Mutations in a minibinder against a Bacillaceae HNH nuclease domain-containing protein

Target, an HNH nuclease domain-containing protein from Bacillaceae: MNDVLDYKLVQEYTRVPGYSDYWVDLDQGIIYSIRRGYLKKLKSNLNDSGYYMNTLYDENGSKTFTTHAIVMAAKQQMLINSWLSIGLTVHHRNENPEDNSADNLELRTRTAQALDYKDRLSEQRLGKPRCKVTENDIVDILLDFSDFDGTISKYASVVADKYDMTRINAYLILKRKTWKHVDVNNQQLN

Starting minibinder: PSEEEEIAKQLKRYLGRMAEEAGPELESIYLDFAQETEELIEAKNYPAAIKSLSELSIIMEIVKNQ

Predicted structure:
Amino acid sequence: MNDVLDYKLVQEYTRVPGYSDYWVDLDQGIIYSIRRGYLKKLKSNLNDSGYYMNTLYDENGSKTFTTHAIVMAAKQQMLINSWLSIGLTVHHRNENPEDNSADNLELRTRTAQALDYKDRLSEQRLGKPRCKVTENDIVDILLDFSDFDGTISKYASVVADKYDMTRINAYLILKRKTWKHVDVNNQQLN
Amino acid sequence: PSEEEEIAKQLKRYLGRMAEEAGPELESIYLDFAQETEELIEAKNYPAAIKSLSELSIIMEIVKNQ
């Protein structure tokens, strides 16, 4: 075992979770292997979409990942691609898919999908004419909230089920981010 | 560590990151979902916890862009 190698690994590099033979230079977005007892820079291949790929080996065989997923796993100390199960993806801040430095990588909600969702919301109007929700319904929702024994998120679920809308839309009504013109304090307190 | 323990740790880490991203401006929105998500993780209801986190993330983005 080379004591200089062990010191360098601890001081300059970050281990990939689940792949003890692989270490990342987070500043440069470069993957290194120690499988042969010395530090070796991995060569990356481009996929058809223009992203770099690396193949990692463990005791069970090999698996190929995008380089940015490997760097992100090291950055966050998470298993590679585990963030996909909660709707997060890796985004390159400068839009350069070749720049896999950790500072250029971020986990984002699918912001384009959130923006597309907002565009679809504008066309569909969640809590809106398509759902047949009326201003009187909004008044009822808001007045009934004051008597609800529970959290706003739980009540949003009740509203979503009762009025056939998403919980997101129900929550936005309750948080007064949508249907703001409907005010129960001035006109509907009969 | 078991696969379930690892999933729970990852979900708690993501929830913590959402707290950082919320900052003071979105803290109220974050807190409205944080207790529910933590309870679902503790109950090992991971599909519901993931759905709760996804909804929180979408809501935070919508409000940020207002």
């Amino acid at each position: 075992m080379n004591d200089v190698l062990d010191y360098k690994l601890v001081q300059e590099y970050t281990r990939v979770p689940g792949y003890s033979d692989y270490w990342v230079d987070l500043d440069q977005g470069i993957i290194y292997s120690i499988r042969r007892g010395y530090l070796k820079k991995l060569k990356s291949n481009l996929n058809d979409s223009g992203y770099y790929m690396n193949t990692l080996y463990d005791e069970n065989g090999s698996k190929t990942f995008t380089t940015h997923a490997i760097v992100m796993a090291a950055k966050q100390q998470m298993l590679i691609n585990s963030w996909l199960s909660i709707g997060l993806t890796v985004h390159h801040r400068n839009e350069n898919p070749e720049d896999n430095s950790a500072d250029n990588l971020e986990l984002r909600t699918r912001t384009a999908q959130a923006l597309d969702y907002k565009d679809r919301l504008s066309e569909q109007r969640l809590g809106k004419p398509r759902c047949k929700v009326t201003e009187n319904d909004i008044v009822d929702i808001l007045l009934d909230f004051s008597d609800f024994d529970g959290t706003i998120s739980k009540y949003a679920s009740v509203v979503a089920d009762k009025y056939d809308m998403t919980r997101i839309n129900a929550y936005l009504i309750l948080k007064r981010k949508t249907w703001k013109h409907v005010d129960v304090n001035n006109q509907q307190l009969n | 560590p078991s696969e379930e323990e690892e999933i729970a740790k990852q979900l708690k880490r993501y929830l913590g990151r959402m707290a950082e991203e919320a900052g003071p401006e979105l803290e109220s929105i974050y807190l409205d979902f944080a207790q529910e998500t933590e309870e679902l993780i503790e109950a090992k209801n991971y599909p519901a916890a993931i759905k709760s986190l996804s909804e929180l993330s979408i809501i935070m983005e919508i409000v940020k862009n207002q």

All structures and binding effects here were computed rather than measured, and they may be mistaken.

Step 1. E6D+D32E changed two of the binder's acidic residues. E6, in helix 1, had rested against target L79. D32, in helix 2, had touched target I152 and Y171, with a hydrogen bond to Y171 and a salt bridge to K175. Predicted binding was weaker, and the variant could not be placed reliably. Both charges survived, so side-chain length may have mattered at either site.

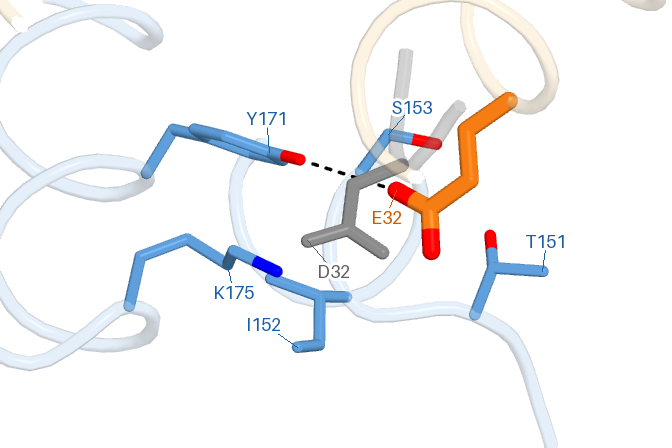
D32E beside target I152, Y171 and K175, with the old side chain gray, the new one orange and target residues blue. These views use one predicted model apiece and draw its polar contacts as dashes; the description keeps to bonds found in a majority of the models.

Step 2. F33Y+E55R altered F33 in helix 2, which had leaned on target Y171, and E55 in helix 3, which had lain against target R167 and I168 and formed a salt bridge with R167. The pair was expected to hurt badly, and its pose was uncertain. An arginine facing R167 would turn attraction into repulsion, though the added hydroxyl at position 33 could also have contributed.

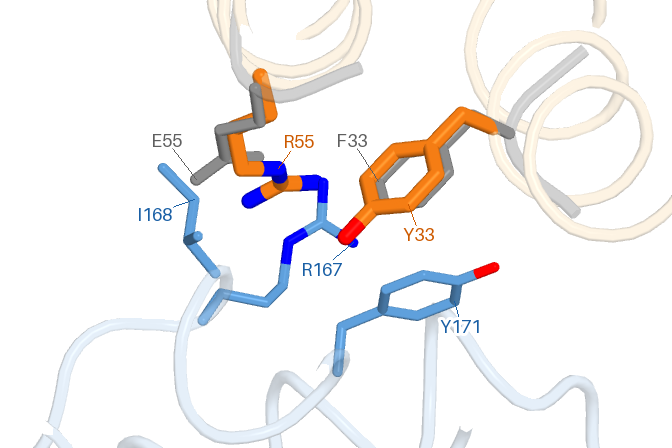
F33Y+E55R laid onto the earlier pose, near target R167, I168 and Y171.

Step 3. Y14W+D32E enlarged the helix 1 ring that had touched target L88, and lengthened the aspartate bonded to target Y171 and K175. This variant was a poorer predicted binder. With no dependable pose, the tryptophan's effect could not be separated from the glutamate's.

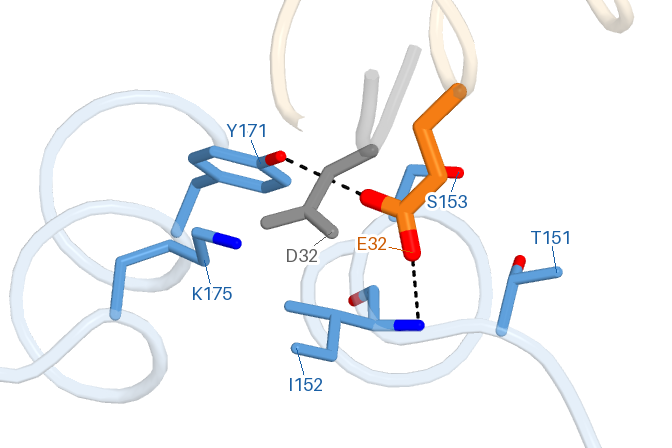
D32E with target T151, I152, S153, Y171 and K175.

Step 4. E36D+E55L changed both binder glutamates that had paired with target R167. E36, in helix 2, had also hydrogen-bonded to target S153. The mutations were predicted to destabilize the complex, and the binder's position was left in doubt. Leucine cannot form a salt bridge and aspartate has less reach, so both links to R167 may have suffered.

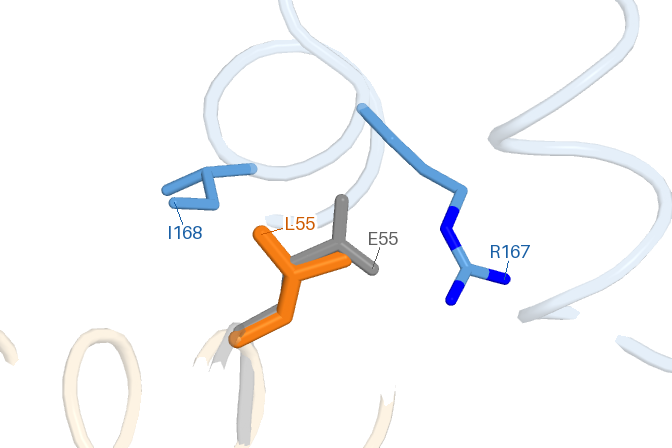
E55L laid onto the earlier pose, beside target R167 and I168.

Step 5. D32E alone added one methylene to the side chain that had met target I152, Y171 and K175. Predicted binding weakened, and no trustworthy pose emerged. The site probably needed the short reach of aspartate to engage Y171 and K175 together. This mutation could account for steps 1 and 3, leaving E6D and Y14W unjudged.

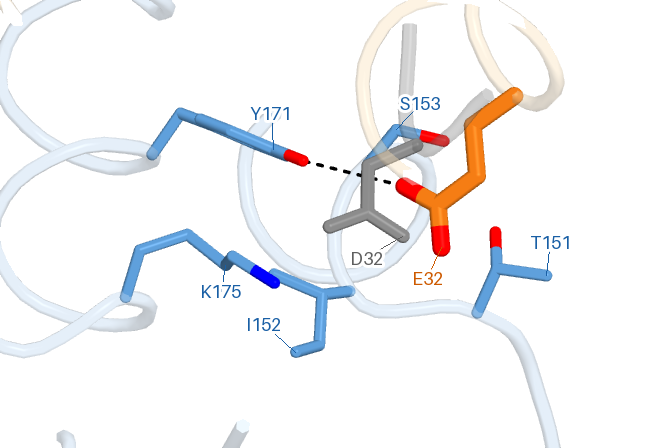
D32E among target I152, S153, Y171 and K175.

Step 6. E36R reversed the charge of the residue that had bonded to target S153 and R167. It was expected to hurt. The model gave no clear placement, but repulsion from R167 and loss of the salt bridge were likely causes.

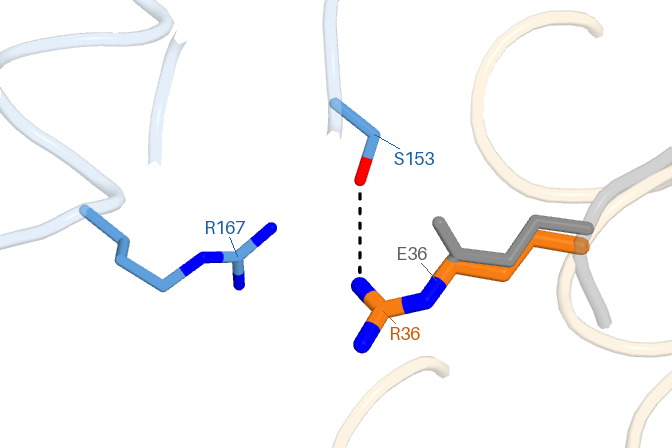
E36R near target S153 and R167.

Step 7. E21F+I62N replaced E21 in helix 1, which had no lasting target contact, and I62 in helix 3, which had touched target L172. The result was a poorer predicted binder with an unresolved pose. A polar asparagine may have suited the leucine surface badly, but the new phenylalanine could not be excluded as the cause.

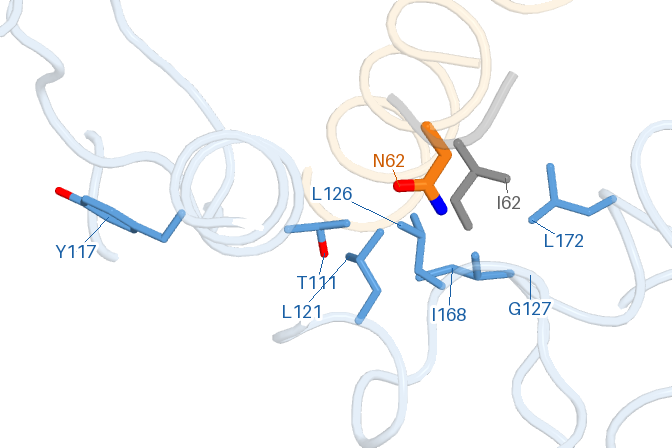
I62N with target Y117, L121, I168 and L172.

Step 8. E55S shortened and neutralized the side chain that had lain along target R167 and I168. This was predicted to destabilize the complex, again without a reliable pose. Serine, like the arginine and leucine tried earlier, lacked a negative charge, suggesting that the salt bridge to R167 mattered. The starting design remained the current lead.

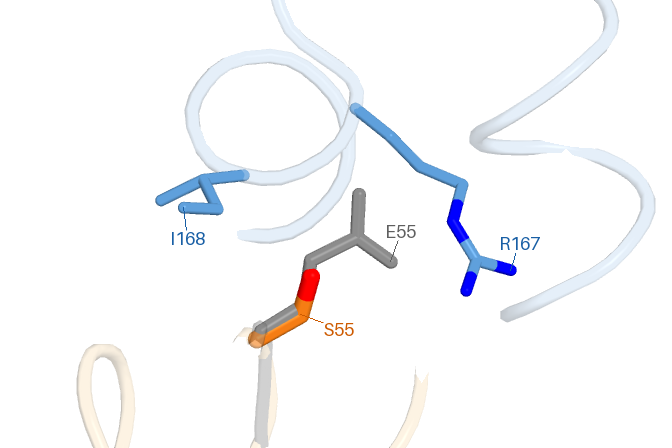
E55S laid onto the earlier pose, next to target R167 and I168.

Step 9. I50Q put a polar amide in helix 3, where isoleucine had touched target I86. Predicted binding was stronger, and the variant became the current lead. The binder shifted on the target, yet Q50 made no persistent contact, so its contacts did not explain the gain.

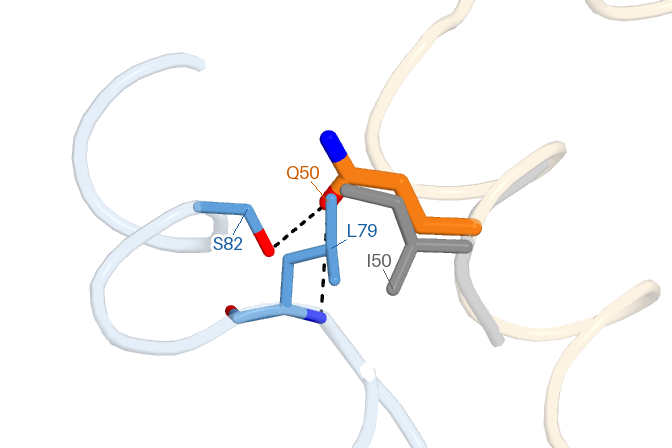
I50Q with target L79 and S82, the old binder laid onto the new pose.

Step 10. I29V+S57Y trimmed the helix 2 residue resting on target Y171 and enlarged a helix 3 serine that had no stable target contact. The variant was a much better predicted binder and took over as the current lead. V29 still touched Y171, while Y57 hydrogen-bonded to target Q76 and nestled against M78, L88 and L107. As the pose moved, binder Y14 gained hydrogen bonds to target S82, and binder F33 reached target R167. Filling a hydrophobic patch with an aromatic ring was the likeliest explanation, although neither mutation was tested alone.

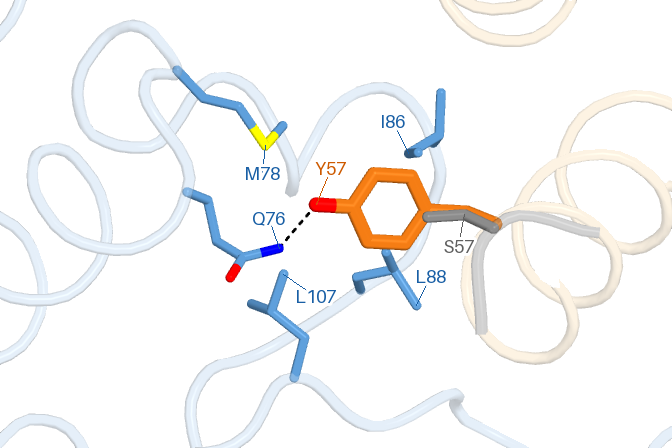
S57Y with target Q76, M78, L88 and L107, the old binder laid onto the new pose.

Step 11. I7T+Q50I changed I7 in helix 1, which had no consistent target contact, and restored isoleucine at position 50. In the current lead, Q50 had touched target S85, I86 and G87 and hydrogen-bonded to the S85 backbone. The pair was predicted to stabilize the complex and was carried forward. In another shifted pose, T7 met target S82 and I50 lay against S85. Binder E3 and E6 gained contact with target L79, and binder Q10 with M78, while binder Y14 lost its contacts with target S82 and I86. Better seating of helix 1 may have outweighed those losses. Together with step 9, this suggested that the preference at position 50 depended on context.

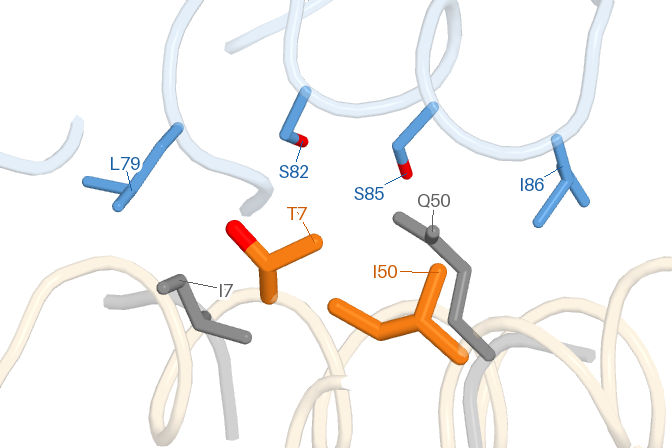
I7T+Q50I with target L79, S82, S85 and I86, the old binder laid onto the new pose.

Step 12. Q10W+I62Y introduced two aromatic rings. Q10, in helix 1, had touched target M78 and hydrogen-bonded to the L79 backbone, while I62 had lain against target L121 and L172. Predicted binding was far weaker. W10 hydrogen-bonded to target Q76 and reached M78, L88 and L107, and Y62 exchanged L121 for K177. Despite some new contacts elsewhere, binder E6, T7 and R13 lost their links to target L79, S82 and Q76, respectively. The added bulk may have unseated helix 1, but either ring could have been responsible.

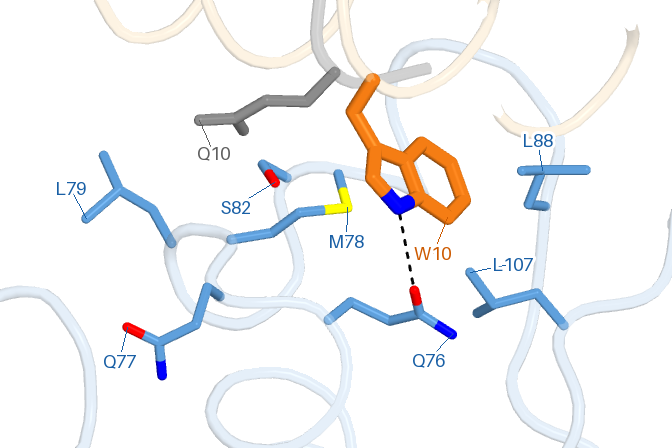
Q10W with target Q76, M78, L88 and L107.

Step 13. Q10A removed the amide that had bonded to the backbone of target L79, beside M78. Predicted binding was essentially unchanged, and the current lead stayed. A10 still touched M78, although binder R13 and R17 lost their hydrogen bonds to the target Q76 backbone. These bonds, like that of Q10, apparently added little on balance.

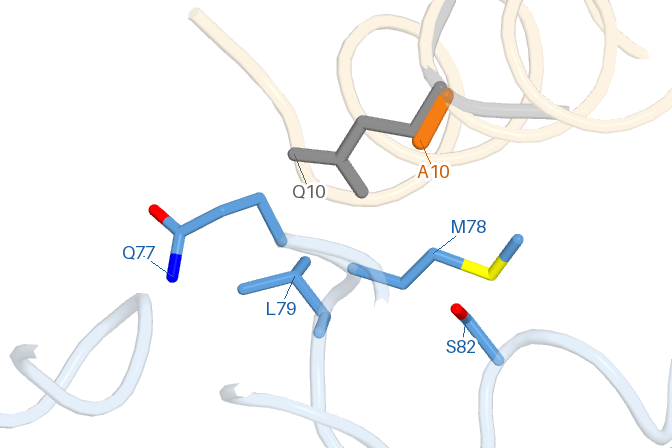
Q10A near target Q77, M78, L79 and S82.

Step 14. I50Q+S54I changed two helix 3 residues that had touched target S85 and I86, respectively. The combination was expected to hurt severely. The binder moved, with Q50 meeting target R108 and hydrogen-bonding to T109, and I54 lying against target L88 and L107. Binder E3 and E6 left target L79, and binder T7 moved from target S82 to T111. Since glutamine had been tolerated at position 50, crowding by the branched I54 was a plausible but unproven cause.

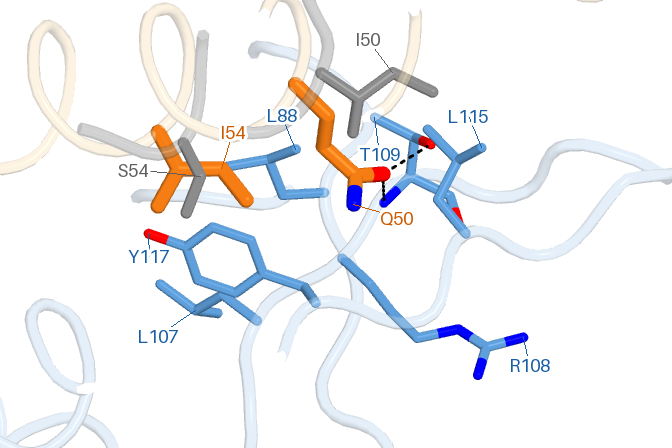
I50Q+S54I with target L88, L107, R108 and T109, the old binder laid onto the new pose.

Step 15. V29N+I62V replaced the valine against target Y171 and shortened the isoleucine against target L121 and L172. The variant was about as good a predicted binder as the current lead, and was not kept. N29 hydrogen-bonded to Y171, and V62 touched target Y117 instead. Both sites may have tolerated these modest changes, or their effects may have canceled.

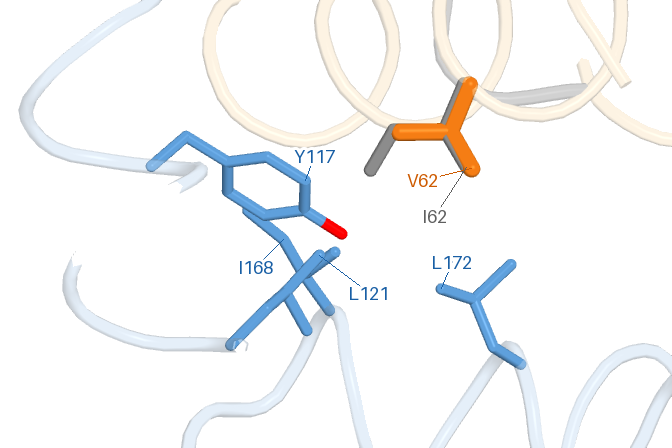
I62V among target Y117, L121, I168 and L172.

The best design overall came from step 11 and differed from the start by I7T+I29V+S57Y. It was a far better predicted binder, with a confidently modelled interface.

Final minibinder: PSEEEETAKQLKRYLGRMAEEAGPELESVYLDFAQETEELIEAKNYPAAIKSLSELYIIMEIVKNQ

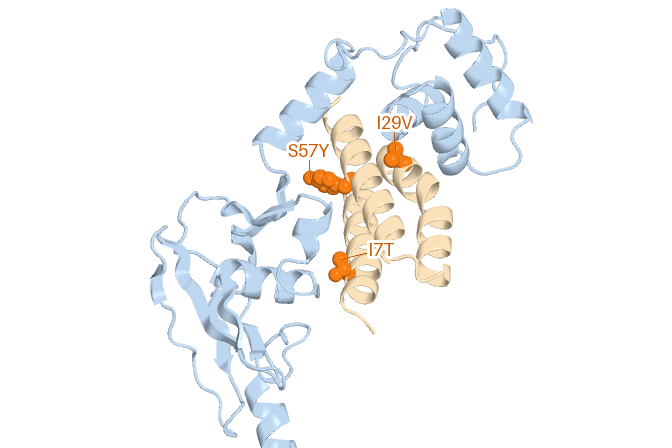
The final complex, with the target pale blue, the binder pale orange and side chains that differ from the start as orange spheres.

The predictions favored a binder that covered two target regions. At the basic region around target R167, Y171 and K175, they favored aspartate at binder position 32 and glutamates at 36 and 55. Lengthening D32, reversing the charge of E36 or replacing E55 with serine each weakened predicted binding. Next to these acids, binder V29 and F33 covered target Y171, and binder I58, I59 and I62 covered the surface formed by target I168 and L172. Position 62 fared best with a branched aliphatic side chain, although its alternatives were tested only in pairs.

At the hydrophobic region around target M78, I86, L88 and L107, the predictions favored tyrosine at binder position 57, part of the largest gain. In the final model it lay against target I86, L88 and T109, while binder L11 and Y14 covered target M78 and binder T7 touched target S82. Position 10 accepted glutamine or alanine, and position 50 had no fixed preference. Extra bulk at binder positions 10, 54 and 62 appeared only in pairs with much weaker predicted binding, so the predictions favored avoiding it.